# Side-chain replacements in a minibinder for FliT

The target is the flagellar protein FliT from Gammaproteobacteria.

Target sequence: MPPDSELRALNALHEQLADAFAKAQWERIGEIDGRIRACLELLAKLPQLSDEVQAARLRLKQLHNEVRIAGAEECERLRVVLLRHLEYAEGRNAYMSVDQF

Starting binder: MSEEEKKAMAELRKTFAIMAKQLIKMAQIAKLLGDGEPAKPNVRDFIGILELAKKLPDKKTRELADKLIKELEKVI

Modelled complex:
């Protein structure tokens, strides 16, 4: 695998991830993550990485950490939605129990 | 269960599946990037959300939550 091609792939993935993240396009982020994983698995098989490739990998790592933290915020929104469904289910059960008299 | 409740549960199941898939990918990528396992707290938090989902009256949603918990436990 030529080193220039890996550098170009990492830089392209960083640009694509940054754009999708800025636009909050979570399904697109998931697709980009699949390509990031494939790229990183290939890099892991190489005995050495050039300084330029290592720097690009670090930049991608830093951005991916930001995306991961933002994803935790999305999970918190889901928790709120779920708690509302649980409250509705509990209130409906209490109403139905009273009606049984 | 009403048709509105069935639709809401179907959308919730879809969201759970998408988020679980995304978290598994994020955990794999974070590990490949070499700084320990920084996504483990995110995965644990989502398992906690799925544990709450096991209290819902909808059987399909409880069963999916159980399945996804098992899948997510493989990355922690």
């Amino acid at each position: 695998m030529p080193p220039d091609s890996e550098l170009r792939a990492l830089n392209a993935l960083h640009e694509q991830l940054a754009d999708a993240f800025a636009k909050a396009q979570w399904e697109r982020i998931g697709e980009i993550d699949g390509r990031i994983r494939a790229c990183l698995e290939l890099l892991a098989k190489l005995p050495q990485l050039s300084d330029e490739v290592q720097a690009a990998r670090l930049r991608l790592k830093q951005l991916h950490n930001e995306v991961r933290i933002a994803g935790a915020e999305e999970c918190e929104r889901l928790r709120v939605v779920l708690l509302r469904h649980l409250e509705y289910a509990e209130g409906r059960n209490a109403y139905m129990s009273v009606d049984q008299f | 269960m009403s048709e509105e409740e069935k639709k809401a549960m179907a959308e919730l199941r879809k969201t759970f599946a998408i988020m679980a898939k995304q978290l598994i990918k994020m955990a794999q990528i974070a590990k490949l990037l070499g700084d320990g396992e920084p996504a483990k707290p995110n995965v644990r938090d989502f398992i906690g959300i799925l544990e709450l989902a096991k209290k819902l009256p909808d059987k399909k949603t409880r069963e999916l939550a159980d399945k996804l918990i098992k899948e997510l436990e493989k990355v922690i």

All structures and binding outcomes here are computed predictions, not measurements.

## M19P and I49D

This variant is predicted to bind far worse than the starting design, which remains the reference. Binder Met19 ordinarily rests against target Cys75 and Leu78, and binder Ile49 against target Cys75 and Arg79. The variant cannot be placed reliably on FliT. Proline may disrupt the binder's first helix, and aspartate puts a charge at a packing site, but their effects cannot be separated.

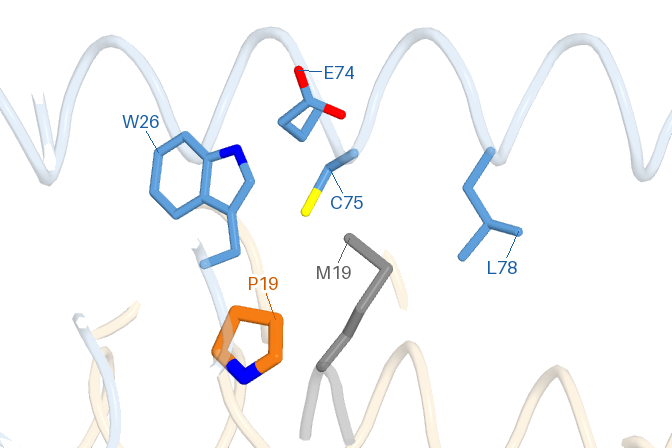
M19P, overlaid on the reference pose, with the old side chain gray, the new one orange, and target Trp26, Glu74, Cys75 and Leu78 blue. In every panel, a dashed line is a polar contact in that particular model; the text goes by what most predictions agree on, which may be fewer bonds.

## N42W

With N42W in place, the binder is expected to bind far worse, and the replacement is dropped. Asn42, on the binder's second helix, hydrogen-bonds to target Arg68. Tryptophan gives up that bond and spreads across target Arg68, Gly71, Ala72 and Cys75. The backbones of binder Leu32 and Pro38 also lose hydrogen bonds, suggesting that the large ring shifts how the binder sits.

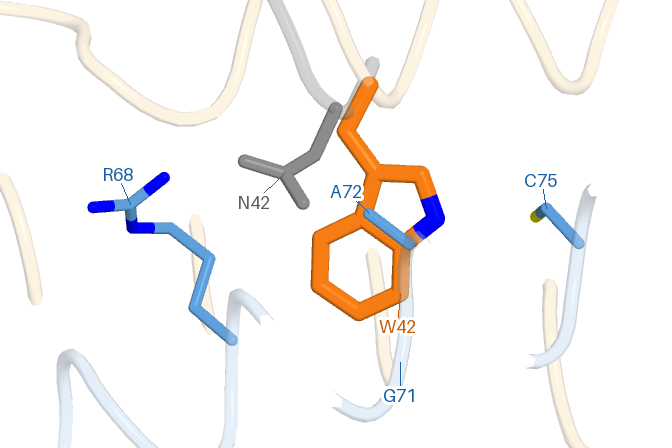
N42W beside target Arg68, Gly71, Ala72 and Cys75.

## T15A

If the binder takes T15A, its complex is predicted to form more readily, and this variant becomes the reference. Both side chains lie against target Leu78 from the first helix. Elsewhere, binder Gln22 gains a hydrogen bond to the target Gly30 backbone, while binder Asn42 loses its bond to target Arg68. Alanine is smaller and more helix-friendly than threonine, which may explain the gain.

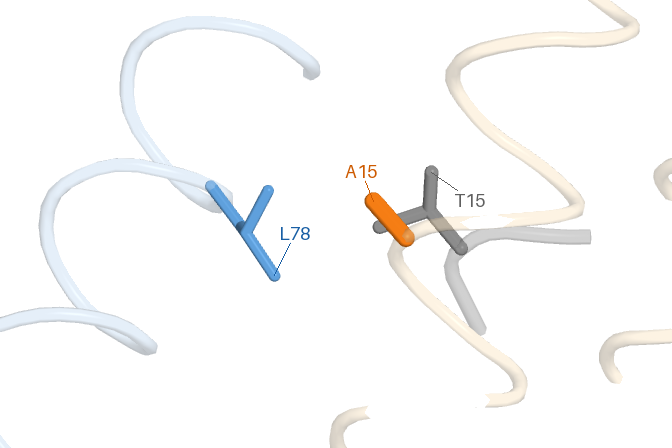
T15A next to target Leu78.

## E5M

The E5M variant looks neither better nor worse in predicted binding, so the reference stands. Binder Glu5 hydrogen-bonds to target Tyr88 and forms a salt bridge with target Arg92. Methionine keeps only the packing against the tyrosine, so the polar links at this end of the interface appear dispensable.

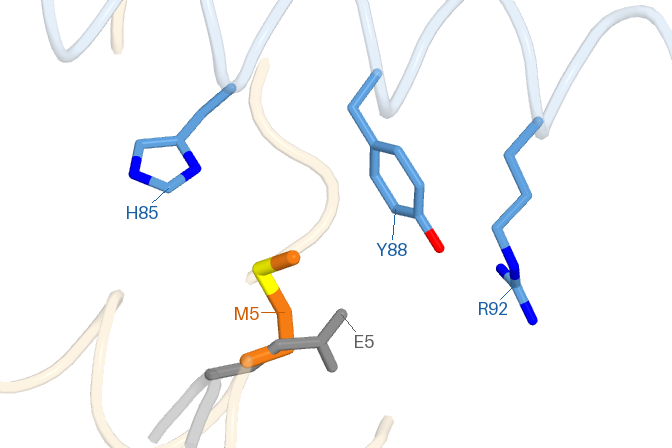
E5M with target His85, Tyr88 and Arg92.

## L32K and D35R

With these replacements, modelled binding is far weaker, and neither is kept. Lysine at binder position 32 still reaches target Arg37 and Glu41 but loses leucine's hydrophobic contact with target Leu40. Binder Asp35 pairs with target Lys61, whereas arginine finds no stable partner. Either loss could matter, as could adding positive charge near these basic target residues.

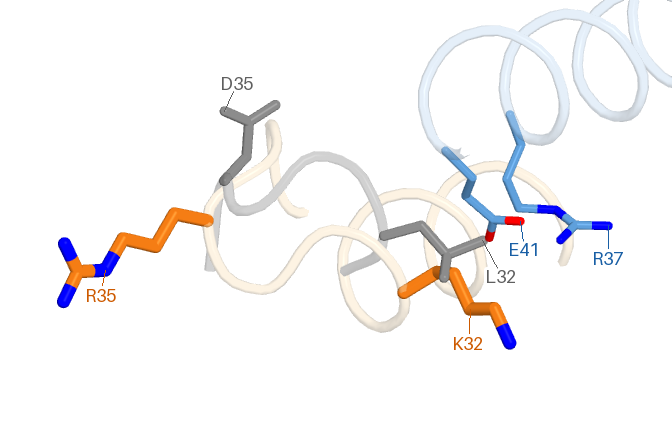
L32K and D35R with target Arg37 and Glu41, the reference binder overlaid on the new pose.

## I76L

After I76L, the complex is expected to form about as readily, and the reference is unchanged. Position 76 ends the binder chain, where neither isoleucine nor leucine makes lasting contact with FliT. A neutral result fits a conservative replacement away from the interface.

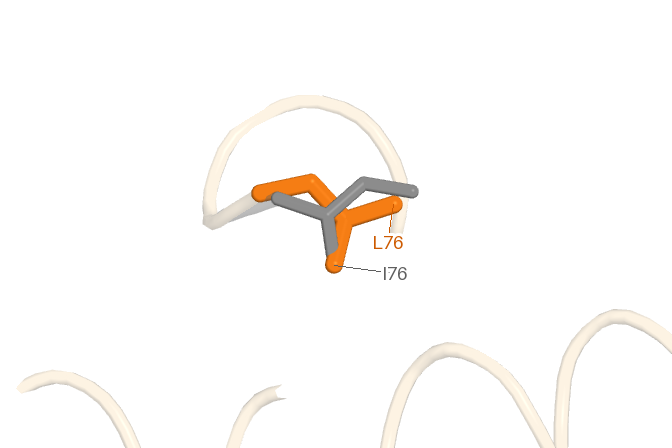
I76L, with no target residue near enough to be drawn.

## E5Q and Q28R

This variant is predicted to bind about as well as the reference and is not carried forward. Binder Gln5 keeps the hydrogen bond to target Tyr88 without the salt bridge to target Arg92. Binder Arg28 replaces glutamine's hydrogen bond to target Arg37 with a close approach of like charges. That seems tolerated, perhaps because long, flexible side chains can turn their charges toward water.

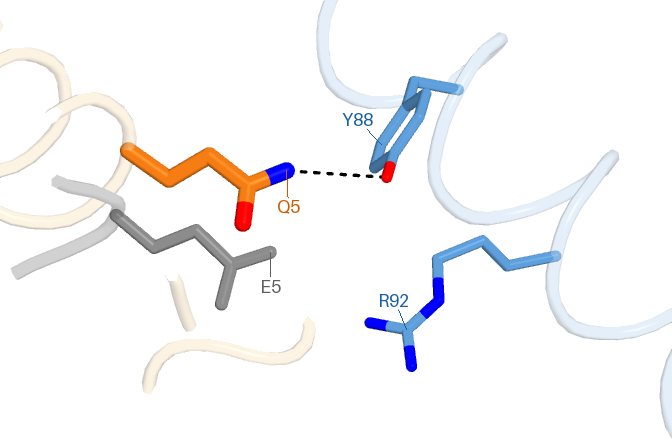
E5Q beside target Tyr88 and Arg92.

## I18L, F46L and K55M

With these replacements, the binder is expected to bind worse, and the reference stays. Binder Ile18 touches target Trp26 and Glu27, but leucine holds neither. At binder position 46, leucine keeps phenylalanine's contact with target Cys75 and loses target Leu78. Binder residue 55 only grazes target Leu86 in either form. Reduced packing is a plausible cause, though no single replacement can be blamed.

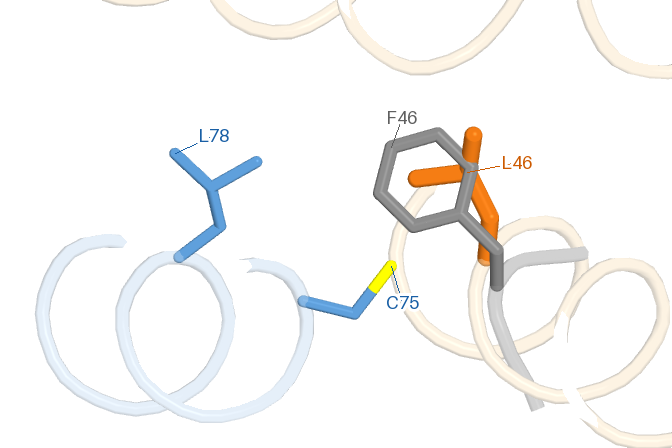
F46L with target Cys75 and Leu78.

## L33M and L56E

If the binder takes this pair, the complex is predicted to form far less readily, so both are discarded. In the reference, binder Leu33 sits against target Leu40 and Lys61, and Leu56, in a binder loop, meets target Leu82, His85 and Leu86. No dependable binding arrangement emerges for the variant. A carboxylate beside those leucines is a likely liability, although methionine may contribute.

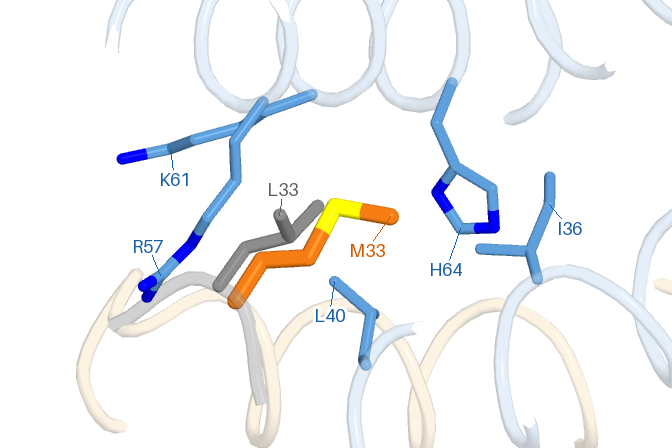
L33M among target Ile36, Leu40, Arg57, Lys61 and His64.

## E5D, M9R and L56D

This variant is modelled as a far worse binder and is set aside. Its position on FliT is uncertain, leaving its contacts unknown. The replacements shorten binder Glu5, put a charge where binder Met9 meets target His85, and again make binder position 56 acidic. Since position 5 tolerates other changes, the new charges at hydrophobic positions are the likelier causes.

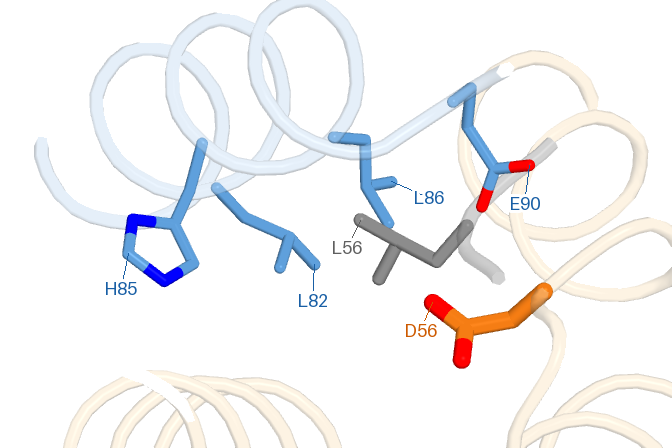
L56D near target Leu82, His85, Leu86 and Glu90.

## L52V

With L52V in place, predicted binding is about the same, and leucine stays. Leu52, on the binder's second helix, only brushes target Leu82, Leu83 and Leu86. Valine settles against target Leu82 while binder Lys55 gains contact with target Leu86, an adjustment that brings no evident benefit.

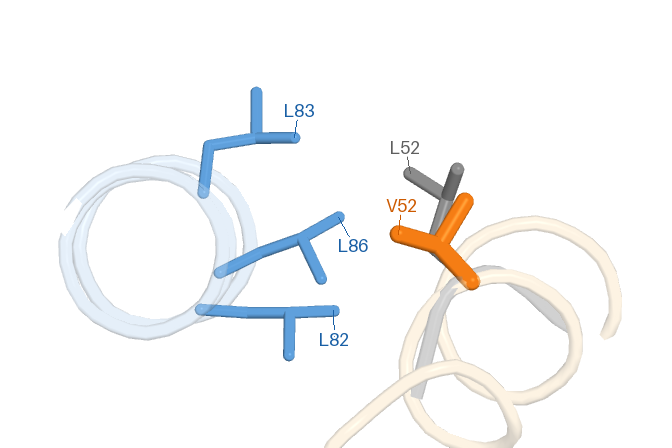
L52V facing target Leu82, Leu83 and Leu86.

## P38R, F46Y and L52F

After these replacements, the complex is expected to form about as readily, and none is retained. Binder Arg38 trades proline's packing against target Arg68 for a backbone hydrogen bond. Binder Tyr46 keeps target Cys75 but loses target Leu78, while binder Phe52 engages target Leu82 and Leu86 more fully than leucine does. The gains and losses may cancel, or each may be small.

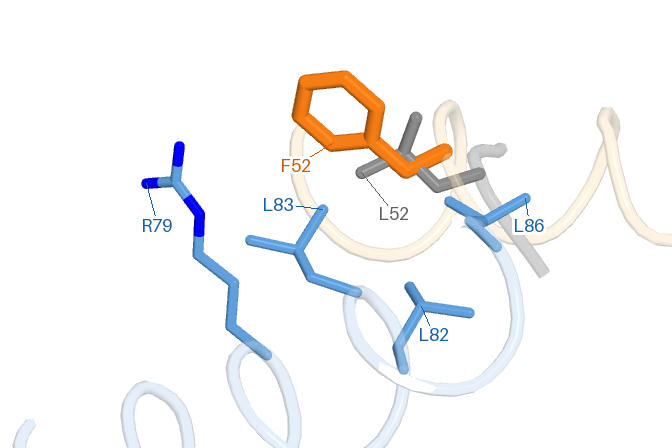
L52F with target Arg79, Leu82, Leu83 and Leu86.

## I29G, L33S and L56V

This variant is predicted to be a far worse binder, and the reference holds. Binder Ile29 contacts target Asp33, Ile36, Arg37 and His64, whereas glycine only skims target Gly34 and Arg37. Binder Ser33 loses target Leu40 and scarcely reaches target Lys61, and binder Val56 retains only target Leu86. Together the replacements strip away hydrophobic surface, and glycine may also loosen the first helix.

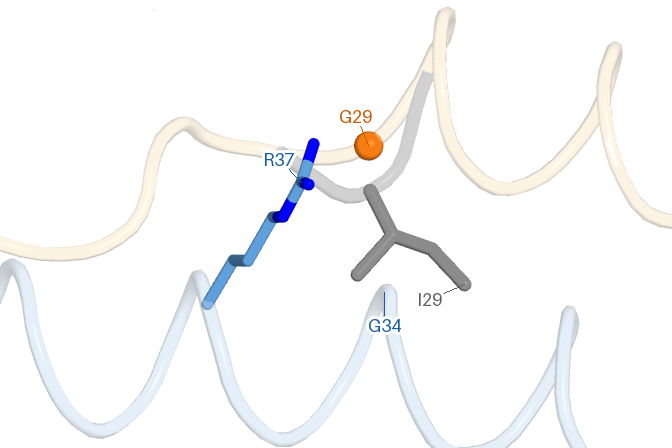
I29G near target Gly34 and Arg37, the reference binder overlaid on the new pose.

## L32V, I49F and A53H

With this set in place, computed binding is far weaker, and it goes no further. In the reference, binder Leu32 covers target Arg37, Leu40 and Glu41, binder Ile49 meets target Cys75 and Arg79, and binder Ala53 meets target Leu82. The variant has no trustworthy docked structure. Valine may be too short, or the new rings may crowd the target helix.

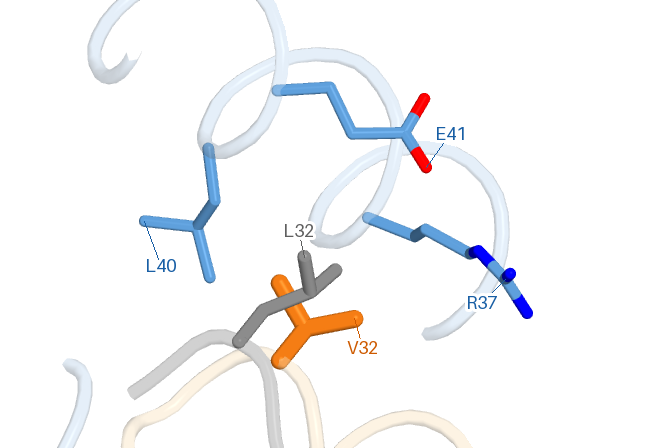
L32V beside target Arg37, Leu40 and Glu41.

## A15V

If the binder takes A15V, the complex is predicted to form less readily, so alanine stays. Valine still touches target Leu78, but binder Leu32 loses contact with target Glu41, and binder Gln22 moves its hydrogen bond from the backbone of target Gly30 to that of Trp26. Valine and threonine both branch at the beta carbon and both trail alanine, suggesting that shape or helix preference matters more here than polarity.

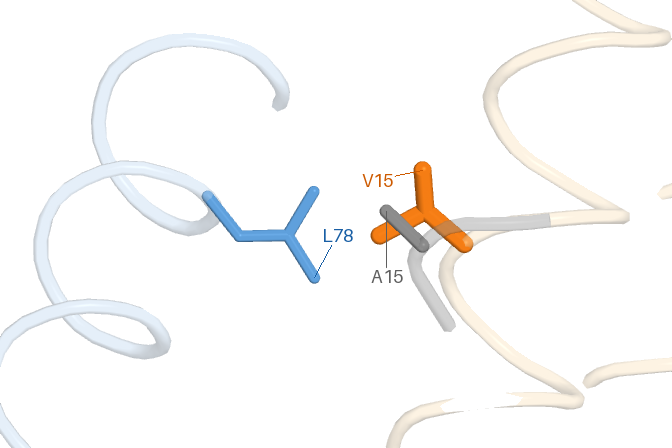
A15V next to target Leu78.

## E5R, L23K and N42F

This variant is predicted to be a better binder and becomes the reference. Binder Asn42 makes only glancing contact in the outgoing reference, whereas phenylalanine lies across target Arg68, Ile69 and Ala72. Binder Arg5 packs against target Tyr88 without glutamate's polar links, and binder Lys23 has a looser contact with target Cys75 than leucine does.

The phenyl ring is a plausible source of the gain, though it is never tested alone. It is smaller than tryptophan and reaches target Ile69 instead of Gly71 and Cys75, which may make it easier to accommodate.

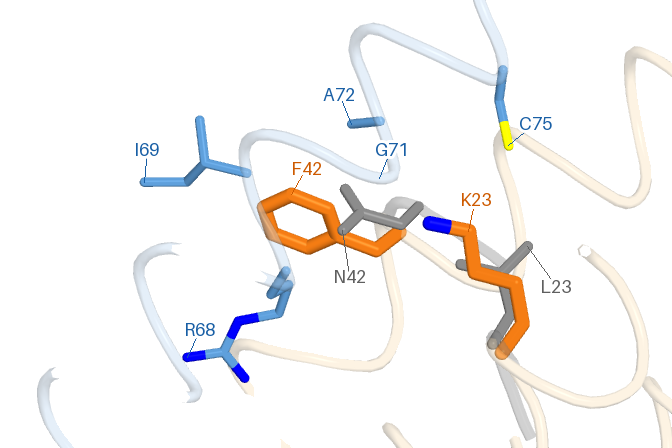
N42F and L23K with target Arg68, Ile69, Gly71, Ala72 and Cys75.

## I29A and L56T

With this pair in place, the binder is expected to bind better, and both are carried forward. Binder Ala29 keeps target Ile36 and Arg37 while releasing target Asp33 and His64. Binder Thr56 gives up leucine's packing and only grazes target Leu86. Meanwhile, binder Leu12 gains contact with target Leu78, Val81 and Leu82.

The smaller side chains may let the first helix settle differently, though their contributions are not isolated. Unlike glycine, alanine keeps a methyl group and favors a helix, while threonine avoids the charge of glutamate and aspartate.

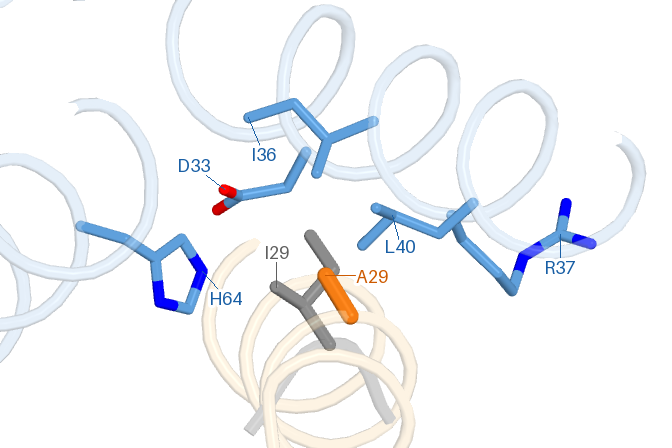
I29A among target Asp33, Ile36, Arg37, Leu40 and His64.

## The resulting design

The best design of the series carries E5R, T15A, L23K, I29A, N42F and L56T. It is predicted to bind far better than the start, with a confidently modelled interface.

Final sequence: MSEERKKAMAELRKAFAIMAKQKIKMAQAAKLLGDGEPAKPFVRDFIGILELAKKTPDKKTRELADKLIKELEKVI

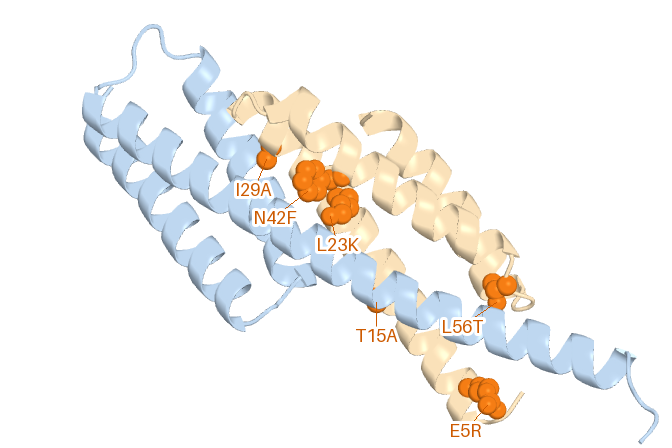
The whole final complex, with FliT pale blue, the binder pale orange, and side chains that differ from the start as orange spheres.

## What FliT wants from a binder

The predictions favor hydrophobic packing along the target helix from Cys75 to His85, supplied by binder Met9, Leu12, Ala15, Phe16, Met19, Phe46, Ile49 and Ala53. The clearest single preference is for alanine over threonine or valine at binder position 15. At a second patch, binder Leu32 and Leu33 cover target Leu40, and binder Asp35 offers a negative charge to target Lys61. Binder Gln22 adds a hydrogen bond to target Asp33.

On the evidence of combined replacements, the models also favor phenylalanine at binder position 42 and alanine at 29, and accept a small, neutral threonine at 56. Binder positions 5, 52 and 76 allow some variation.

The predictions argue against tryptophan at binder position 42. Less certainly, because these binder replacements come in groups, they disfavor proline at 19, glycine at 29, acids at 49 or 56, positive charges at 9, 32 or 35, shorter side chains at 32 or 33, and bulky rings at 49 or 53.